Q: The target is the Obg domain of the GTPase Obg from Picosynechococcus sp.

Target sequence: MQFIDHAEIEVIAGKGGDGIVAFRREKYVPAGGPAGGNGGWGGSVIFRAEENLQTLLDFRYARTFKAQDGERGGPNNCTGASGEDLIVDVPCGTVIYDRETDEEIGDLVFHGQIFCVAKGGKGGLGNKHFLSNKNRAPEYALPGLEGEIKQLRLELKLL

Starting minibinder: MELYEDTVEGYIRAQDDVAAIVAEAEETGDARGLRRKFARLAKKFVNKKLLREYEAAVERAARQIERQN

The predicted pose of the binder on its target:
């Protein structure tokens, strides 16, 4: 097994789900108001220090890490499900650099230590959010927000 | 002029600002004002994909406000 002490990777947090346009329609209720729910949060990409890892070798074969997008909002004011975070295990002693700024952004020293390298995006706003006295039937929603996308360089410190 | 940073926090500020100008335009019935105010906010966007998505949403809102006023 080769020892690898540096790697270059891309991390892509999940996008927030879109808000939707929906309206209530029930058998015994007059024409309904807006009922489109907000989207869910996108998942974050989180690094976790693992004492049983000794090399960055796994990152030679997997160079892009994407967390799950949040789901769209649903009818009946139902908020979309949040996307799952992606946990990426790295050796203890891994230092994280932003390749675009060349700055150190994290240092994972202890087993179990976590660091969010890319935050998931917030969900969008469903048409229910825009209900007002002057607009009882909004026909628009806002999209979900992008999560962070980062180009990283990982370096393993030898003790 | 403070840009919407390419971060979650910057994007939340963008959403809040866009939602606020839409809500104001609904209250006043002023679709032209909405487009003008959004054009000003658009200059603060670094992320062009997000900007395009918000342009579409704002235009949809403006068109409905025009139909109702």

A: All structures here, and every gain, loss or tie, are computed rather than measured.

Q: Binder Q64, in helix 3, hydrogen-bonds to the target backbone at A137 and E139 and rests against P138 and E139. Does Q64M favour binding or disfavour it?

A: Disfavours it, by prediction. Methionine lies against target E139 and Y140, but lacks an amide to bond with that loop's backbone, which probably explains the loss.

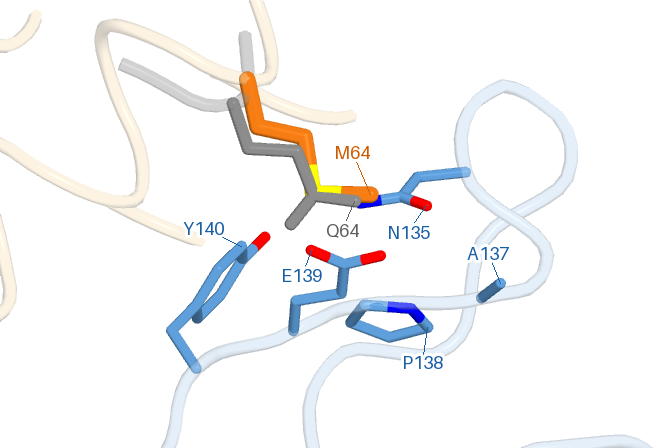
Q64M beside target A137, P138, E139 and Y140, with the old side chain gray, the new one orange and target residues blue. These views use one predicted model apiece and draw its polar contacts as dashes; a bond that most other predictions lack is treated as absent in the text.

Q: Binder E26, in helix 1, hydrogen-bonds to target Y140. Does E26M make the binder less effective?

A: Yes, far less effective in the prediction. No reliable bound arrangement emerges, so new contacts cannot be described. Losing a polar partner for Y140 is a possible cause.

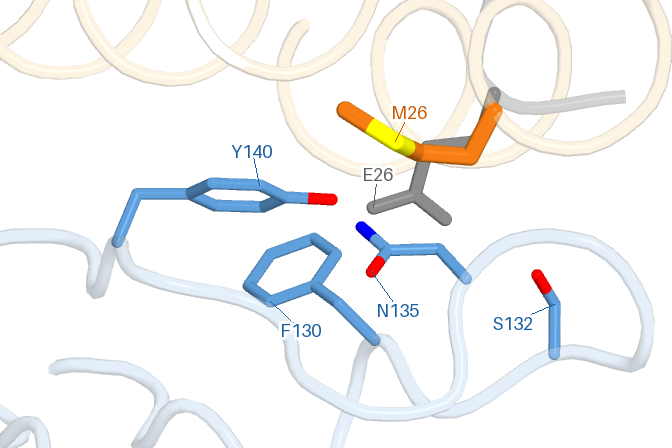
E26M near target F130, S132, N135 and Y140.

Q: Binder Y11, in helix 1, lies against target L145 and E146. Is Y11R affinity-enhancing, affinity-reducing or affinity-neutral?

A: Affinity-enhancing, as modelled, and this variant becomes the working design. Arginine keeps those contacts and hydrogen-bonds to the target backbone at E146 and G147, probably because its flexible chain brings donors within reach of the carbonyls. Elsewhere, binder R60 gains a bond to target E139's backbone, while binder V18 leaves target L142.

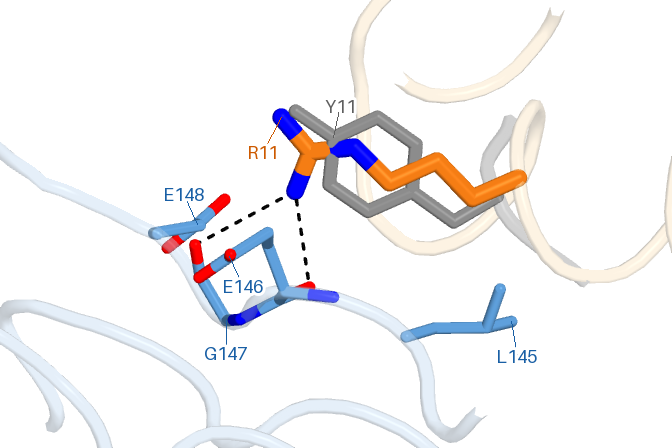
Y11R beside target L145, E146 and G147.

Q: Binder A61, in helix 3, sits against target Y140. Does A61L favour or disfavour binding?

A: It is predicted to disfavour it strongly. Leucine still meets Y140, but binder Q64 loses its hold on target A137 and P138, and binder R60 its bond to target E139. The extra bulk probably pushes the helix off this loop.

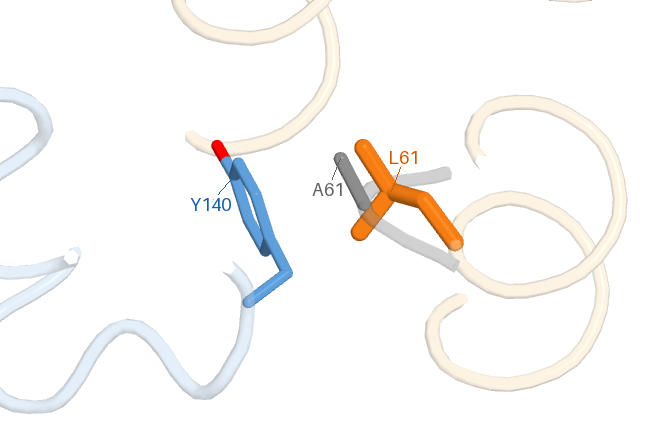
A61L beside target Y140.

Q: Binder V8 touches target E148, binder I12 touches target K122, and the binder's terminal N69 has no stable partner. Does V8S/I12R/N69S render the binder less effective?

A: Yes, computed binding is much poorer. Each position keeps its contact pattern, but the salt bridge from binder E9 to target K119 disappears, as do the bonds from binder R11 and R60 to target G147 and E139. Arginine beside positive K122 may be unfavourable, though no mutation is isolated here.

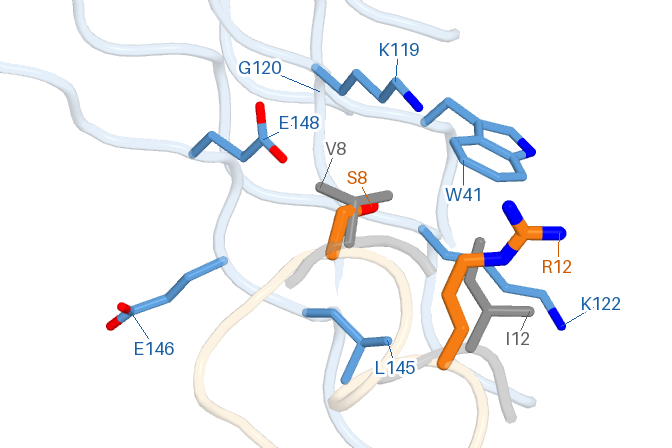
V8S/I12R near target K119, K122 and E148.

Q: Returning to binder A61, against target Y140, how would you categorise A61E?

A: Sharply affinity-reducing, by prediction, with no dependable complex to inspect. Since leucine also fares badly, limited room is a plausible shared cause, and burying a charge could add to the cost.

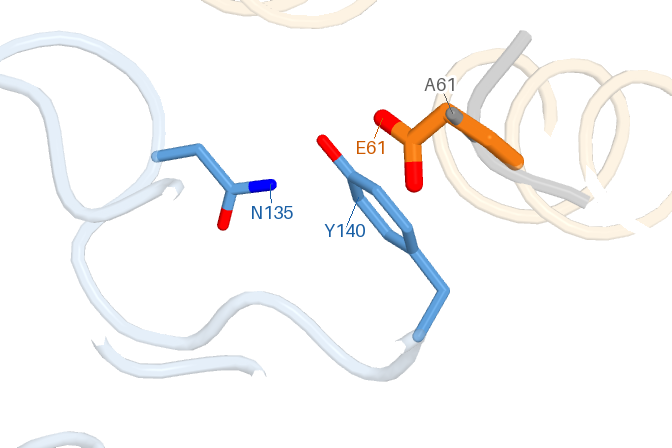
A61E near target N135 and Y140.

Q: Binder R11 lies along target L145 and E146 and bonds to the backbone of E146 and G147. Does R11W favour binding or disfavour it?

A: Disfavours it heavily, as modelled. Tryptophan keeps the packing but not the hydrogen bonds, and binder R60's bond to target E139 also goes. With both tyrosine and tryptophan trailing arginine, this loop seems to reward well-placed donors over aromatic surface.

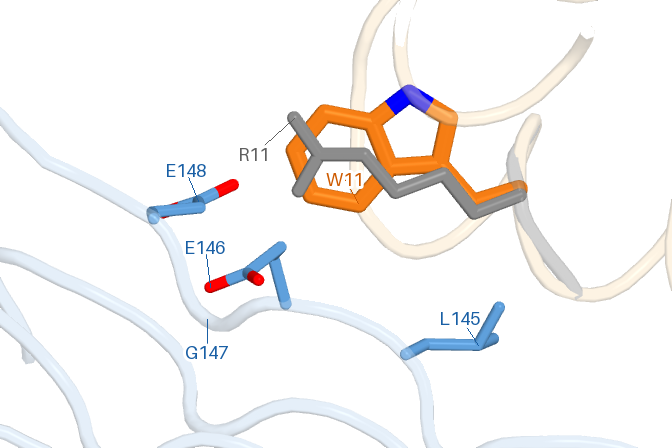
R11W beside target L145, E146 and G147.

Q: In the working design, R11 holds that same loop, E26 bonds to target N135 and Y140, and E27 grazes target S132, N133 and K134. Does R11P/E26F/E27H make the binder less effective?

A: Yes, far less, according to the prediction. Proline retains only target L145, phenylalanine touches N135 and Y140 without hydrogen bonds, and histidine brushes K134. Binder V22 also loses target F130. Missing polar bonds and a proline within helix 1 could both contribute, but their effects cannot be separated.

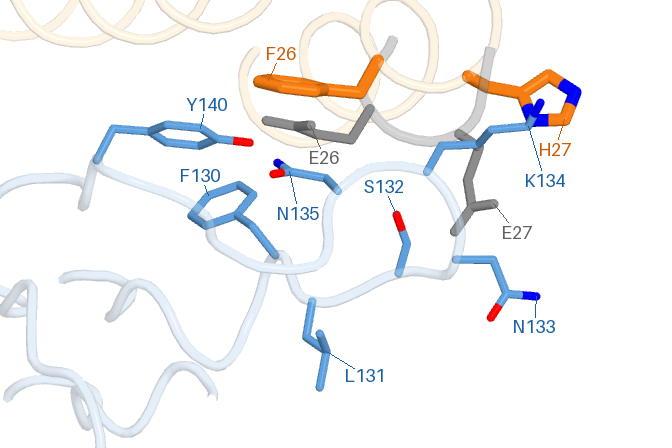
E26F/E27H near target S132, K134, N135 and Y140.

Q: Binder A57, in helix 3, only just reaches target A141 and L142. Does A57Y enhance affinity, reduce it or leave it alone?

A: It greatly reduces predicted affinity. Tyrosine contacts target F130, Y140, A141 and L142, so the contacts alone do not explain the drop. The ring may be too large to fit comfortably.

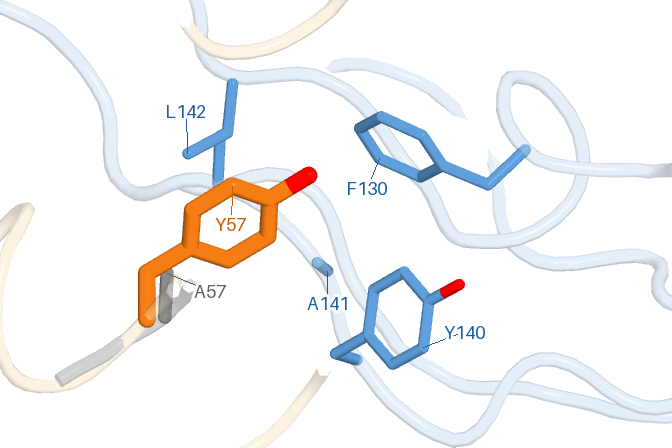
A57Y among target F130, Y140, A141 and L142.

Q: Binder Q64 now bonds to target N135 as well as the backbone of A137 and E139. Is Q64R favourable or unfavourable for binding?

A: Very unfavourable, as computed. Arginine forms a salt bridge with target E139 and touches Y140, but glutamine's hydrogen bonds vanish, along with binder R60's. Taken with methionine, this suggests the loop prefers a fitted amide even to a complementary charge.

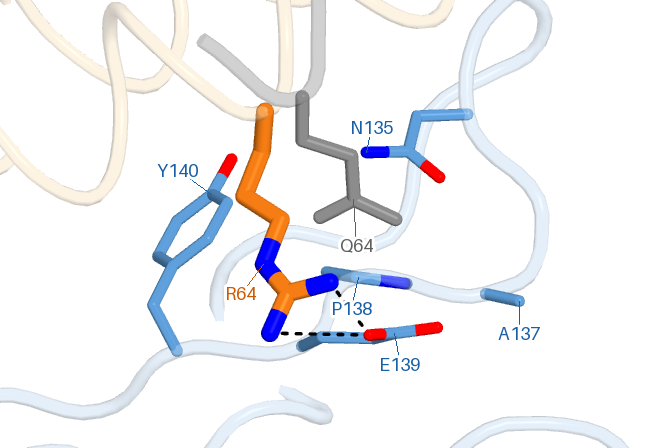
Q64R beside target N135, A137, E139 and Y140.

Q: Binder V22, in helix 1, nestles against target F130 and Y140. Does V22E leave the binder less effective?

A: Yes, predicted binding falls steeply. Glutamate touches the same residues, so the likely problem is chemical: a carboxylate gives up water beside these aromatic rings and gets little in return.

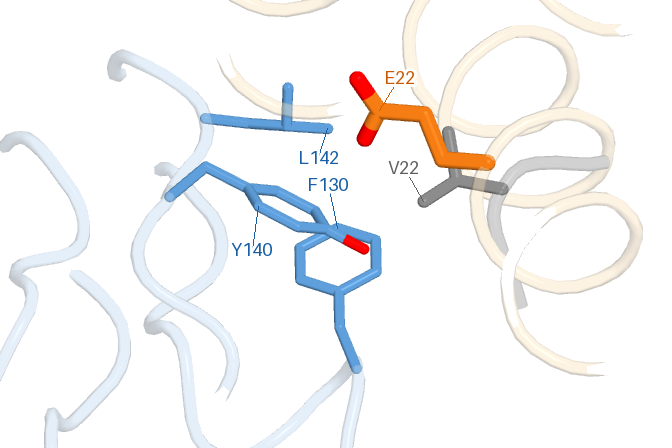
V22E beside target F130, Y140 and L142.

Q: With V22 still against target F130 and Y140, how would you categorise V22L?

A: Affinity-enhancing in the prediction, so it joins Y11R in the working design. Leucine keeps both aromatic contacts and reaches target L142, although binder R60 loses its bond to target E139. A somewhat larger nonpolar side chain probably fills this patch better.

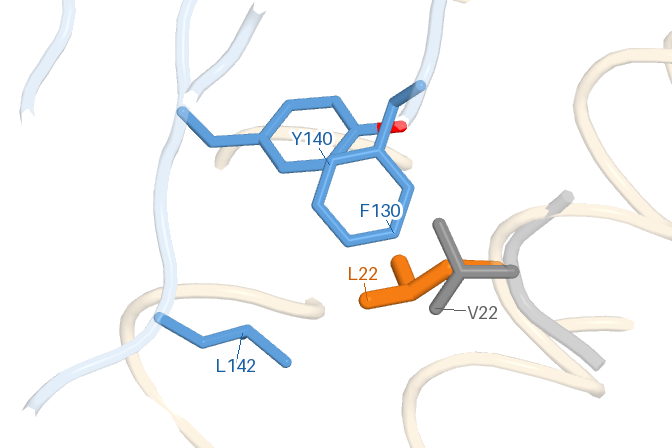
V22L beside target F130, Y140 and L142.

Q: Binder R67, in helix 3, has no lasting target contact in this working design. Does R67K favour binding or disfavour it?

A: Neither, it seems: predicted binding is about the same, and R67 stays. Lysine finds no steady partner either and preserves the charge, which may be why little changes.

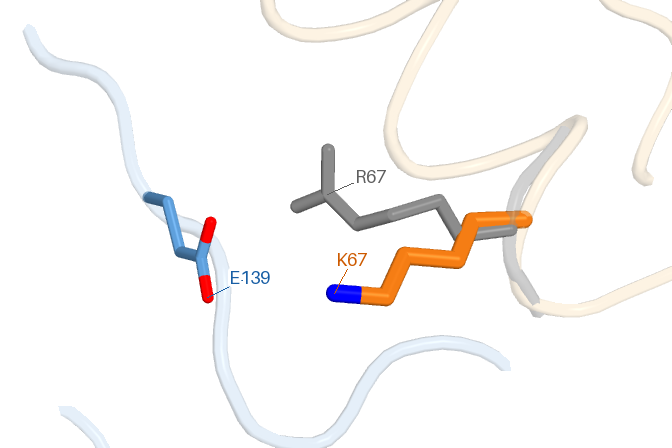
R67K near target E139.

Q: Binder E26 bonds to target N135 and Y140, and through its backbone to S132. Binder A57 skims target Y140, A141 and L142, and binder Q68 bonds to target N135. Does E26S/A57I/Q68E render the binder less effective?

A: No, it is predicted to be more effective, and all three mutations enter the working design. Serine keeps the bonds to target S132 and Y140 and trades N135 for the backbone of F130. Isoleucine settles against target L142 and P143, while glutamate only brushes K134, N135 and R136. Some contacts go, including binder E27's backbone bond to target K134. A compact hydroxyl and fuller nonpolar packing may outweigh those losses, but no single mutation can be credited.

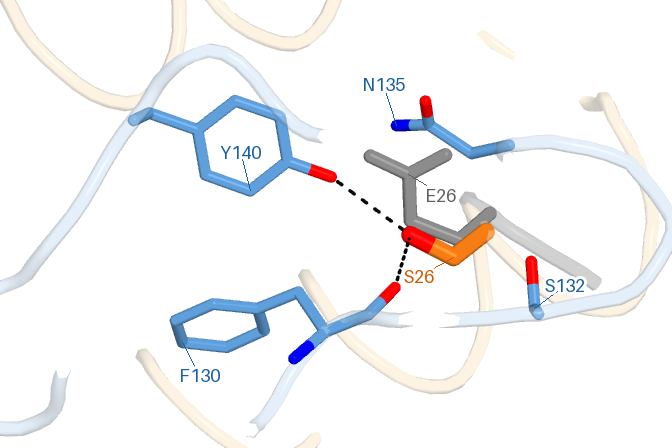
E26S beside target F130, S132, N135 and Y140.

Q: Binder V8 touches target G147 and E148, binder S26 bonds to target F130, S132 and Y140, and V46, in a binder loop, has no stable contact. Which category fits V8R/S26D/V46P?

A: Strongly affinity-reducing, as modelled. Arginine touches target W41 and bonds to G120's backbone, but sits close to positive K119. Aspartate bonds to target N135 and Y140, giving up F130 and S132, and proline finds no partner. Binder R11 loses its packing and its bond to target G147. Repulsion and the disturbed R11 are plausible causes, though the mutations are confounded.

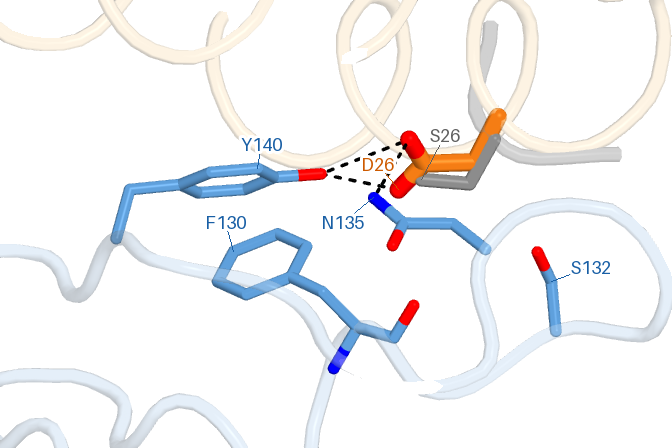
S26D beside target F130, S132, N135 and Y140.

Q: Binder Q15, in helix 1, hydrogen-bonds to target K122 and the backbone of G123, and touches L145. Does Q15Y favour or disfavour binding?

A: Disfavours it, by prediction. Tyrosine keeps the G123 bond and spreads across target K122, G124, L125, L142 and L145, but no longer bonds to K122. Binder R11 also loses target L145 and its bond to E146. The added surface apparently does not repay those losses.

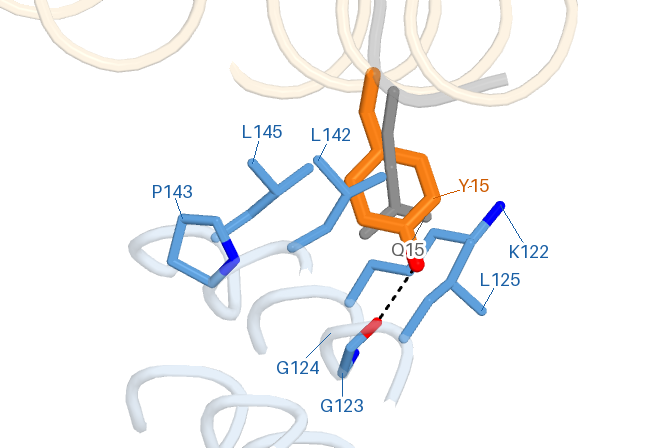
Q15Y among target K122, G123, L125, L142 and L145.

Q: Binder Q15 bonds to target K122 and G123, binder S26 to target F130, S132 and Y140, and binder E68 lightly meets target K134 to R136. Does Q15M/S26K/E68Y make the binder less effective?

A: Yes, less effective as computed. Methionine rests on target K122, L142 and L145 without hydrogen bonds. Lysine touches target S132 and P138 and bonds to the backbone of R136, which tyrosine also contacts. Binder Q64 loses target N135 and P138. Lost polar bonds probably matter, but each mutation's share is unknown.

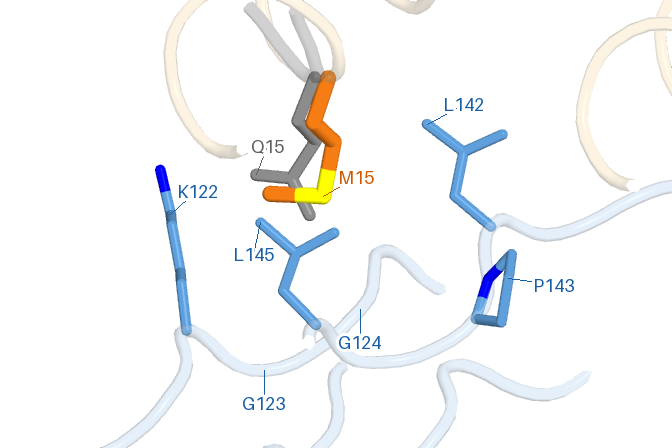
Q15M near target K122, G123, L142 and L145.

Q: Which design comes out best overall?

A: The one carrying Y11R/V22L/E26S/A57I/Q68E. It is predicted to bind far better than the start, with a confidently modelled interface.

Its sequence: MELYEDTVEGRIRAQDDVAAILAEASETGDARGLRRKFARLAKKFVNKKLLREYEAIVERAARQIEREN

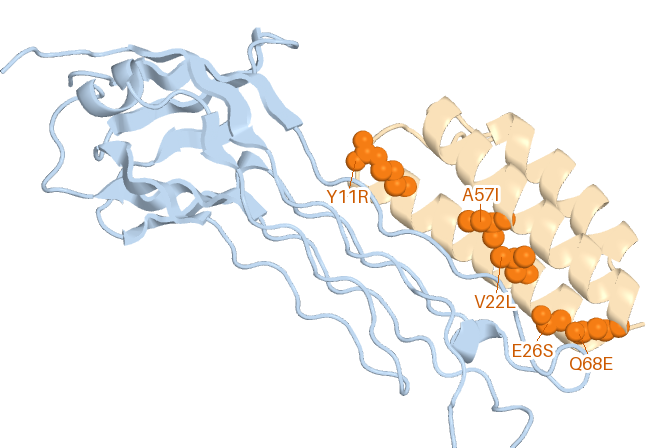
The whole final complex, with the target pale blue, the binder pale orange and side chains that differ from the start as orange spheres.

Q: What does this target want from a binder?

A: The predictions favour hydrogen bonds from helices 1 and 3 to the target's loops, especially their backbone. That means binder arginine at 11 for target E146 and G147, glutamine at 15 for target K122 and G123, and glutamine at 64 for target N135, A137 and E139.

On the target's nonpolar patch of F130, Y140, L142 and P143, they favour carefully sized side chains: leucine at binder 22 and small alanine at 61. Isoleucine at 57 and serine at 26 also appear to fit, though their support comes jointly with Q68E. In the best design, binder E9, D16 and R67 form salt bridges with target K119, K122 and E139 respectively, but their individual value is not established.

The predictions argue against negative charge at binder 22, larger residues at 61, tyrosine at 57, and trading the hydrogen bonds at 11, 15 or 64 for packing alone. Less certainly, they discourage proline within helix 1 and positive charge beside target K119 or K122.